Side-chain swaps in a minibinder against the KEOPS complex Pcc1-like subunit

The target is the KEOPS complex Pcc1-like subunit from Methanosarcinaceae.

Target sequence: MDSYSETIIETPDALKLYLSVKPELDRLVTDRSSIEMDVKDYQLIMRVTSDDLISMRSTLNTWYRLVKVASEMISLTSSN

Starting binder: NPPPPKATFTLQTPDGKEGIVEVLVDDNFLADIYLLFAQVLFKAARESKDMTPEEKAEAVETAEELLEELQ

Structure prediction before any mutation:
């Protein structure tokens, strides 16, 4: 059974987040879940399909940690 | 200082339950997402007609673990 999630982050920095996270995401190869990331206008879009809810949790946690780090790095260079 | 970016999170379970939340991308970002995820998991375990008892137990356990991480 597959679970599906979609996260849309609306930010002027969407492209910067995408470029920061995409290479790390490409290194995350797993048979339990599939992660697709896209950017459109000021929206960073992440879609996850996973074999089960436990796998979905693990995948989301990993991705969100990458996004959090990237967001903090962008904030440091943009706001001061 | 600019306000934190907003995010919309959607979760859909295999039985078609769906949750949507708007959150801020700040230090509590993961906590807000985990809260919705837990709420959708509890709803699925309570209402799903397609999940086995074992799957429902896993969903409840996962939801409880997510809530414990918020503390």
């Amino acid at each position: 059974m597959d679970s599906y999630s979609e996260t849309i982050i609306e930010t002027p920095d969407a492209l910067k987040l995408y470029l920061s996270v995409k290479p790390e995401l490409d290194r995350l190869v797993t048979d339990r879940s599939s992660i697709e990331m896209d950017v459109k206008d000021y929206q960073l879009i992440m879609r996850v399909t996973s074999d089960d809810l436990i796998s979905m949790r693990s995948t989301l946690n990993t991705w969100y940690r990458l996004v959090k780090v990237a967001s903090e790095m962008i904030s440091l260079t943009s706001s001061n | 200082n600019p306000p934190p970016p907003k995010a919309t999170f959607t979760l859909q379970t295999p039985d078609g339950k769906e949750g949507i939340v708007e959150v801020l991308v700040d230090d509590n970002f993961l906590a807000d997402i985990y809260l919705l995820f837990a709420q959708v998991l509890f709803k699925a375990a309570r209402e799903s007609k397609d999940m086995t008892p074992e799957e429902k137990a896993e969903a409840v356990e996962t939801a409880e673990e997510l809530l414990e991480e918020l503390q």

Every structure and binding outcome here is predicted by computation, and none has been measured.

1. The first candidate is A7F, in the binder's first strand, where the alanine rests against target I9. The predicted effect is negative, and the starting design remains the incumbent, the best so far. The variant cannot be placed reliably on the target, so its contacts are unknown. A phenyl ring may simply need more room than this site offers.

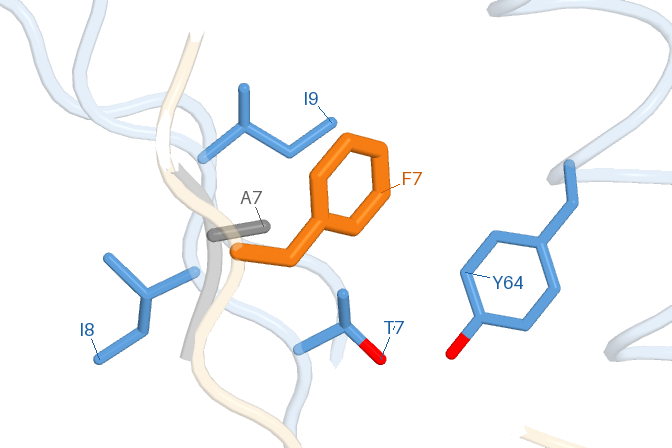
Binder swap A7F beside target T7, I8, I9 and Y64, with the old side chain in gray, the new one in orange and target residues in blue. In every panel, a dashed line is a polar contact in that particular model; the text counts only contacts that most of the models share.

2. F9L changes a residue on the same strand whose ring lies against target S5 and L60. Predicted binding is unchanged, so the incumbent stays. The leucine meets target Y64 instead, and binder F29 picks up target K68. The new contacts may roughly offset the old, which suggests that the ring is dispensable.

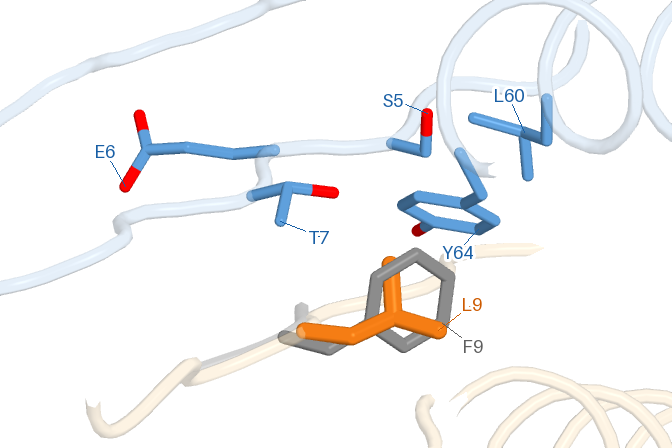
Binder swap F9L with target S5, E6, T7, L60 and Y64.

3. This candidate combines P5H, T8H and P14Y. Both prolines sit in binder loops, P5 touching target T11 and P14 touching target M1 and D2, while binder T8 pairs its backbone with that of target I8. The calculation disfavors the set, and it is dropped. No dependable binding arrangement emerges. Larger side chains along and around the pairing strand could disturb its alignment, but no single swap can be blamed.

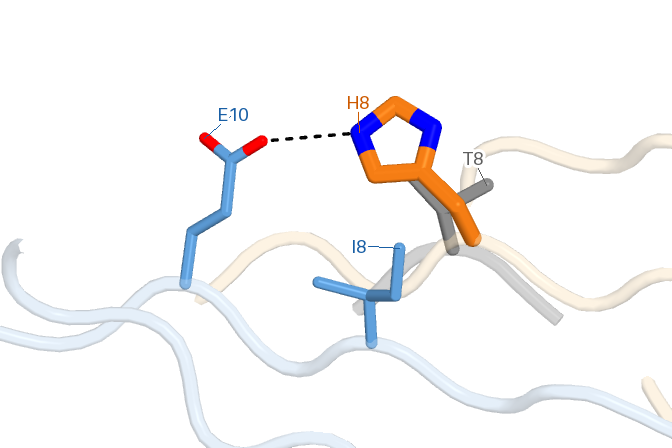
Binder swap T8H with target I8 and E10.

4. E58V replaces a glutamate in the binder's second helix that leans on target I54. Computed binding stays about level, and E58 is retained. The valine makes no lasting contact with the target, so the original contact probably contributes little.

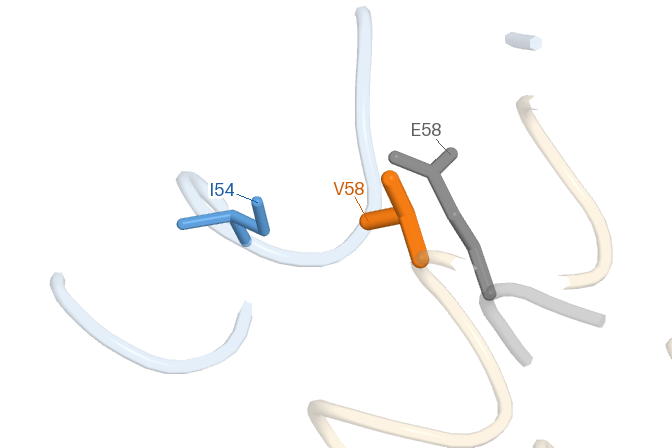
Binder swap E58V with target I54.

5. Next come P14A, Y34E and V40F together. Binder P14 contacts target M1 and D2. In the binder's first helix, Y34 lies against target N61 and hydrogen-bonds to it, while V40 has no consistent partner. Predicted binding is improved, and this candidate becomes the incumbent. A14 only grazes its two target neighbors, E34 forms a salt bridge with target R57, and F40 reaches target L53. Binder T13, F29 and L30 also gain contacts with target M1, K68 and R65, respectively. Pairing an acid with the arginine and covering the hydrophobic leucine are both plausible benefits, though their shares cannot be separated.

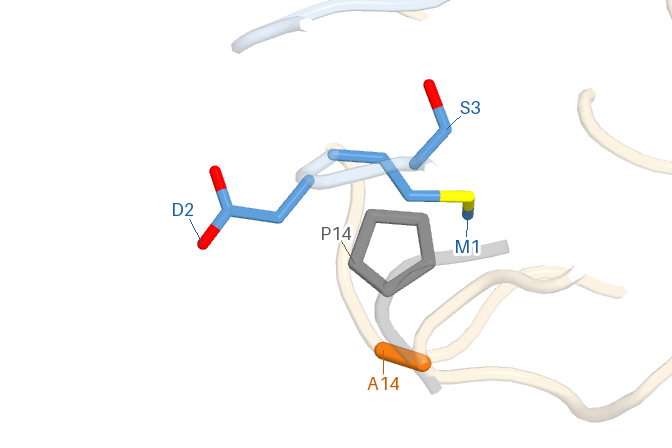
Binder swap P14A with target M1, D2 and S3.

6. I33S puts a small polar residue in the first helix, where the isoleucine sits against target Y64. The swap is expected to help, and it is carried forward. Serine touches the same tyrosine, so the contacts alone do not explain the gain. One possibility is that a smaller neighbor lets the bulky ring settle more comfortably.

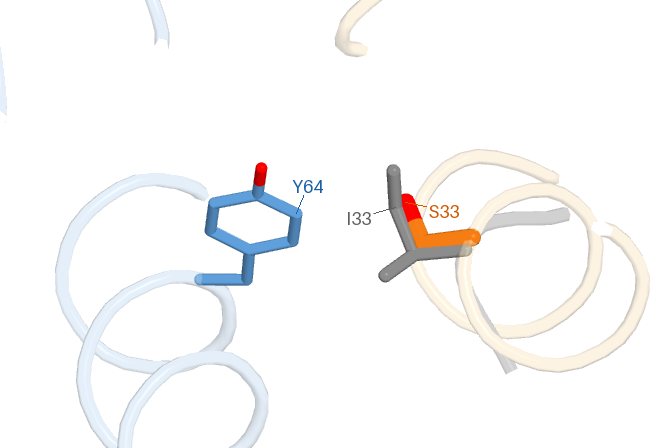
Binder swap I33S with target Y64.

7. D15M, D27K and E55W arrive as a group. Binder D15, in a loop, and E55, in the second helix, each brush target M1. Binder loop residue D27 forms a salt bridge with target K68, although it also lies near the like-charged target E72. Computed binding goes down, and the incumbent holds. M15 has no stable contact, K27 only skims target K68, and W55 lies on target M1 and L53. Target R57 trades its salt bridge from binder E34 to E69, and binder T62 leaves target I54. Replacing an attractive charge pair with neighboring lysines is a likely cost, but the other swaps may share responsibility.

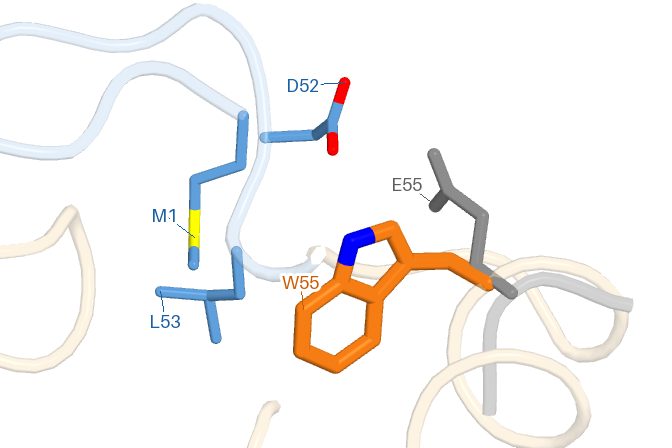
Binder swap E55W with target M1, D52 and L53.

8. V25L lengthens a binder loop residue that makes glancing contact with target I9, V67, K68 and S71. The predicted effect is neutral, so valine stays. Leucine sits more firmly against target V67, K68 and S71, while binder E34 switches its salt bridge from target R57 to R65. The site apparently accepts an extra carbon without any net reward.

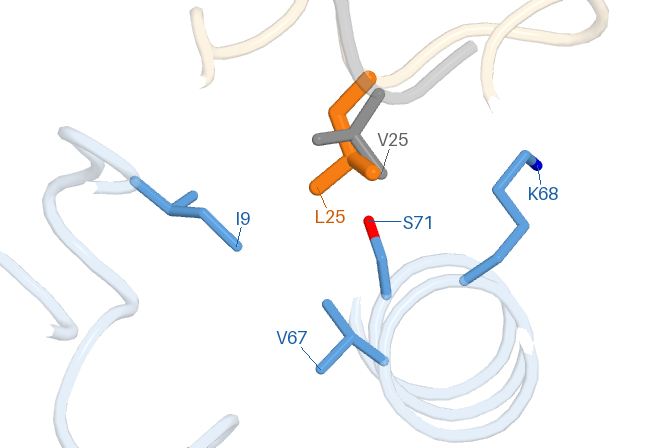
Binder swap V25L with target I9, V67, K68 and S71.

9. F9I returns to the strand phenylalanine that contacts target S5 and L60. The calculation favors this swap, and it joins the incumbent. The isoleucine contacts target Y64. Binder T10 gains a backbone hydrogen bond to target S5, and binder A14 settles against target D2 with a backbone-to-backbone hydrogen bond, although binder L11 loses target M56. Leucine also reached Y64 without benefit, so that contact is an incomplete explanation. Isoleucine branches at its beta carbon, which suits a strand and may tighten the pairing. The comparison is imperfect, because other positions have changed since F9L.

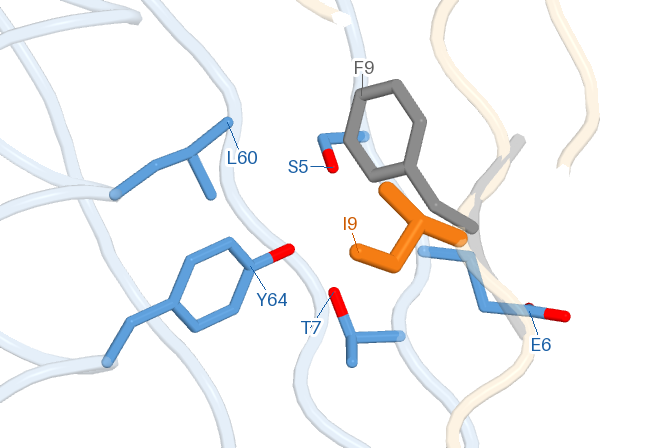
Binder swap F9I with target S5, E6, T7, L60 and Y64.

10. Q12E adds a negative charge to the first strand, at a residue whose backbone hydrogen-bonds with that of target Y4. Predicted binding is essentially the same, and Q12 remains. Glutamate keeps the bond, as might be expected of an interaction made by main-chain atoms.

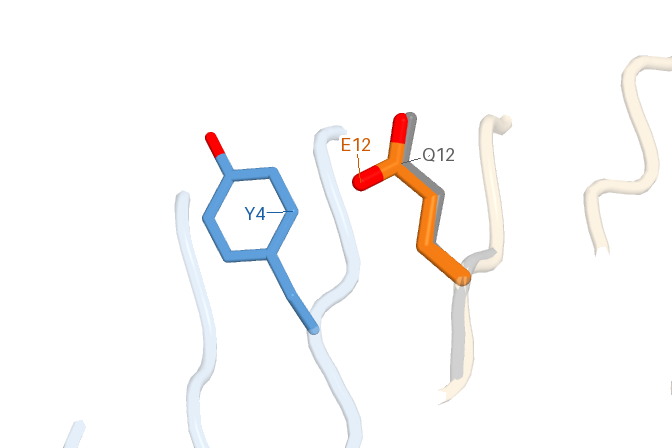
Binder swap Q12E with target Y4.

11. D15T and E55D alter two acidic binder residues, each in light contact with target M1. The pair is expected to hurt and is not kept. T15 has no persistent partner, while D55 rests against M1. Elsewhere, binder F37 loses target L53 and binder E58 loses target I54. The binder's helices may have shifted away from this hydrophobic patch, though which swap would cause that is unresolved.

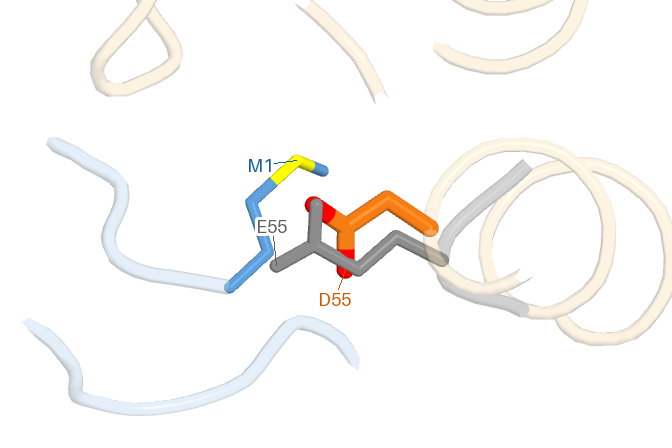
Binder swap E55D with target M1, the old binder overlaid on the new pose.

12. V25Y places an aromatic ring at the loop valine, which in the current incumbent contacts target K68. Computed binding drops sharply, and the incumbent stands. Yet the tyrosine lies against target I9, V67, K68 and S71 and hydrogen-bonds to S71 and the backbone of V67, while binder Q12 adds packing with target Y4. These contacts do not account for the loss. Since leucine was tolerated, the larger, more polar tyrosine may strain the loop or be costly to bury.

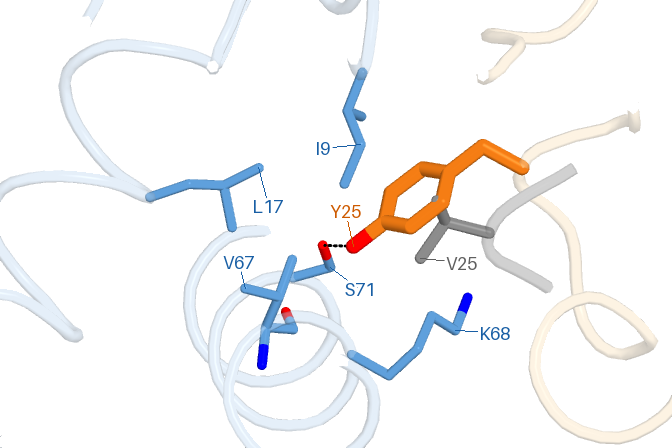
Binder swap V25Y with target I9, L17, V67, K68 and S71.

13. D27L, F29P and L30F cluster around the start of the binder's first helix. D27 pairs with target K68 near target E72, F29 contacts target Y64 and K68, and L30 contacts target Y64 and R65. The predicted effect is strongly negative, and all three are discarded. There is no trustworthy model of the bound variant. Removing both the acid and the ring that meet K68 could be costly, as could proline's backbone constraint or added bulk at position 30, but these effects are confounded.

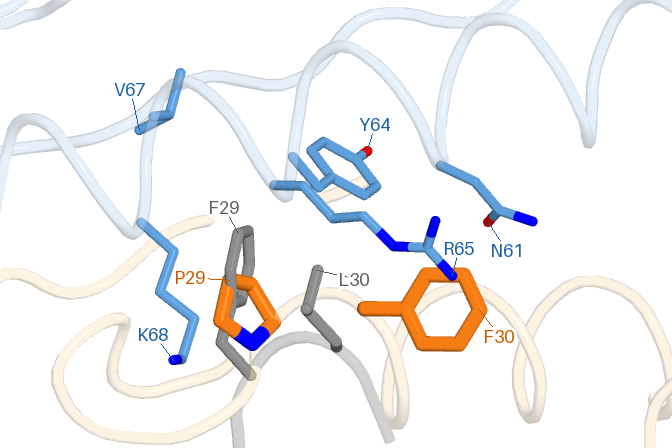
Binder swaps L30F and F29P with target N61, Y64, R65, V67 and K68.

14. L66I changes the branching of a second-helix residue that lies against target R57. Computed binding goes up, giving a new incumbent. Isoleucine keeps the same partner, so the contacts offer no clear reason. Its shape may better fit the arginine's aliphatic stem or the binder's own core.

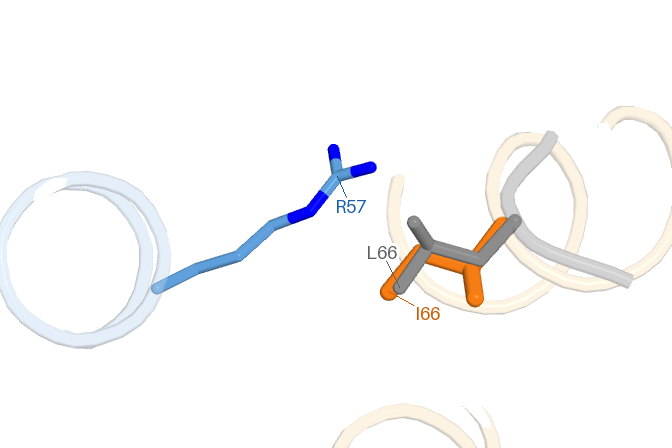
Binder swap L66I with target R57.

15. D50G removes the side chain of a binder loop residue that just reaches target M1. The calculation shows no real preference, and the incumbent is kept. Glycine has no regular target contact, while binder F40 registers a renewed contact with target L53. The aspartate seems to matter little at the interface.

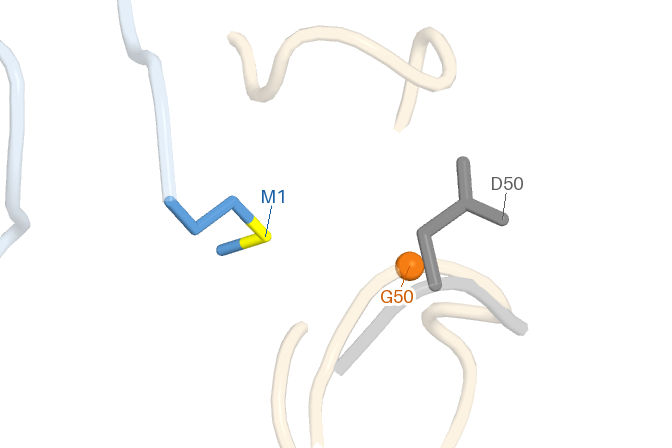
Binder swap D50G with target M1.

16. This candidate pairs K17V with D50G. Binder K17, in the second strand, has no sustained contact with the target, and D50 grazes target M1. The predicted effect is positive, and both swaps are adopted. V17 also stays out of steady contact, and G50 touches M1 only faintly. Binder T13 gains target L53 and binder D15 gains target M1, while binder E34 loses a hydrogen bond to target N61. Because D50G alone was neutral on the same incumbent, the difference points to K17V, by itself or in concert with the glycine. Valine's preference for strands may help position the neighboring loop.

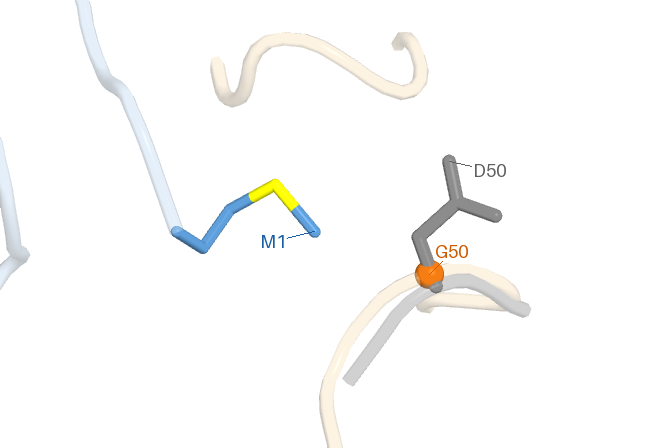
Binder swap D50G, from the candidate that also carries K17V, with target M1.

Candidate 16 is the best design overall, with a confidently modelled interface and predicted binding far above that of the start. It carries F9I, P14A, K17V, I33S, Y34E, V40F, D50G and L66I.

Final binder: NPPPPKATITLQTADGVEGIVEVLVDDNFLADSELLFAQFLFKAARESKGMTPEEKAEAVETAEEILEELQ

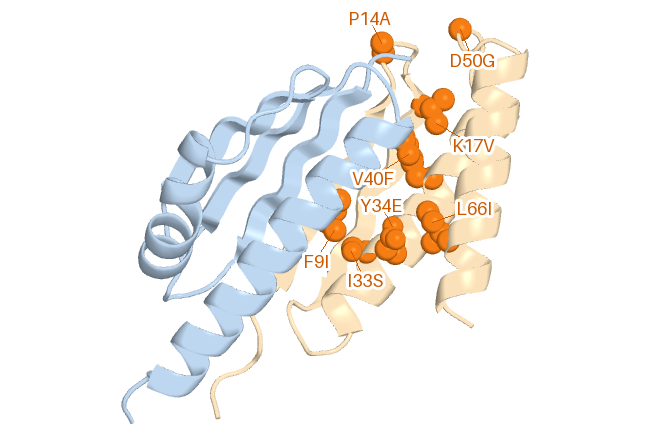
The whole final complex, with the target in pale blue, the binder in pale orange and side chains that differ from the start as orange spheres.

The predictions favor a binder that pairs a strand with the target's strand and covers the adjacent helical face. Binder K6, T8, T10, Q12 and A14 make backbone hydrogen bonds with target E10, I8, E6, Y4 and D2, respectively. Along this stretch, the calculation prefers alanine to phenylalanine at binder position 7 and favors isoleucine at 9, while 12 accepts glutamine or glutamate. Valine at 17, tested alongside glycine at 50, appears to help indirectly.

On the helical face, the favored design surrounds target Y64 with hydrophobic binder I9, F29 and L30 and the small S33. Binder F37, F40, L41 and M51 cover target L53. Acids meet the target's basic residues, with binder D27 at K68 and binder E34 and E69 at R57, where binder I66 adds nonpolar contact. Several of these positions were changed only in groups or never varied, so their individual value is inferred.

The predictions argue against aromatic bulk at binder positions 7 and 25, where alanine at the former and valine or leucine at the latter suffice. They also disfavor the combinations that enlarge positions 5, 8 and 14, replace D15 and E55, or disrupt D27, F29 and L30. Extra contacts alone are a poor guide, since tyrosine at 25 adds several and still greatly reduces predicted binding.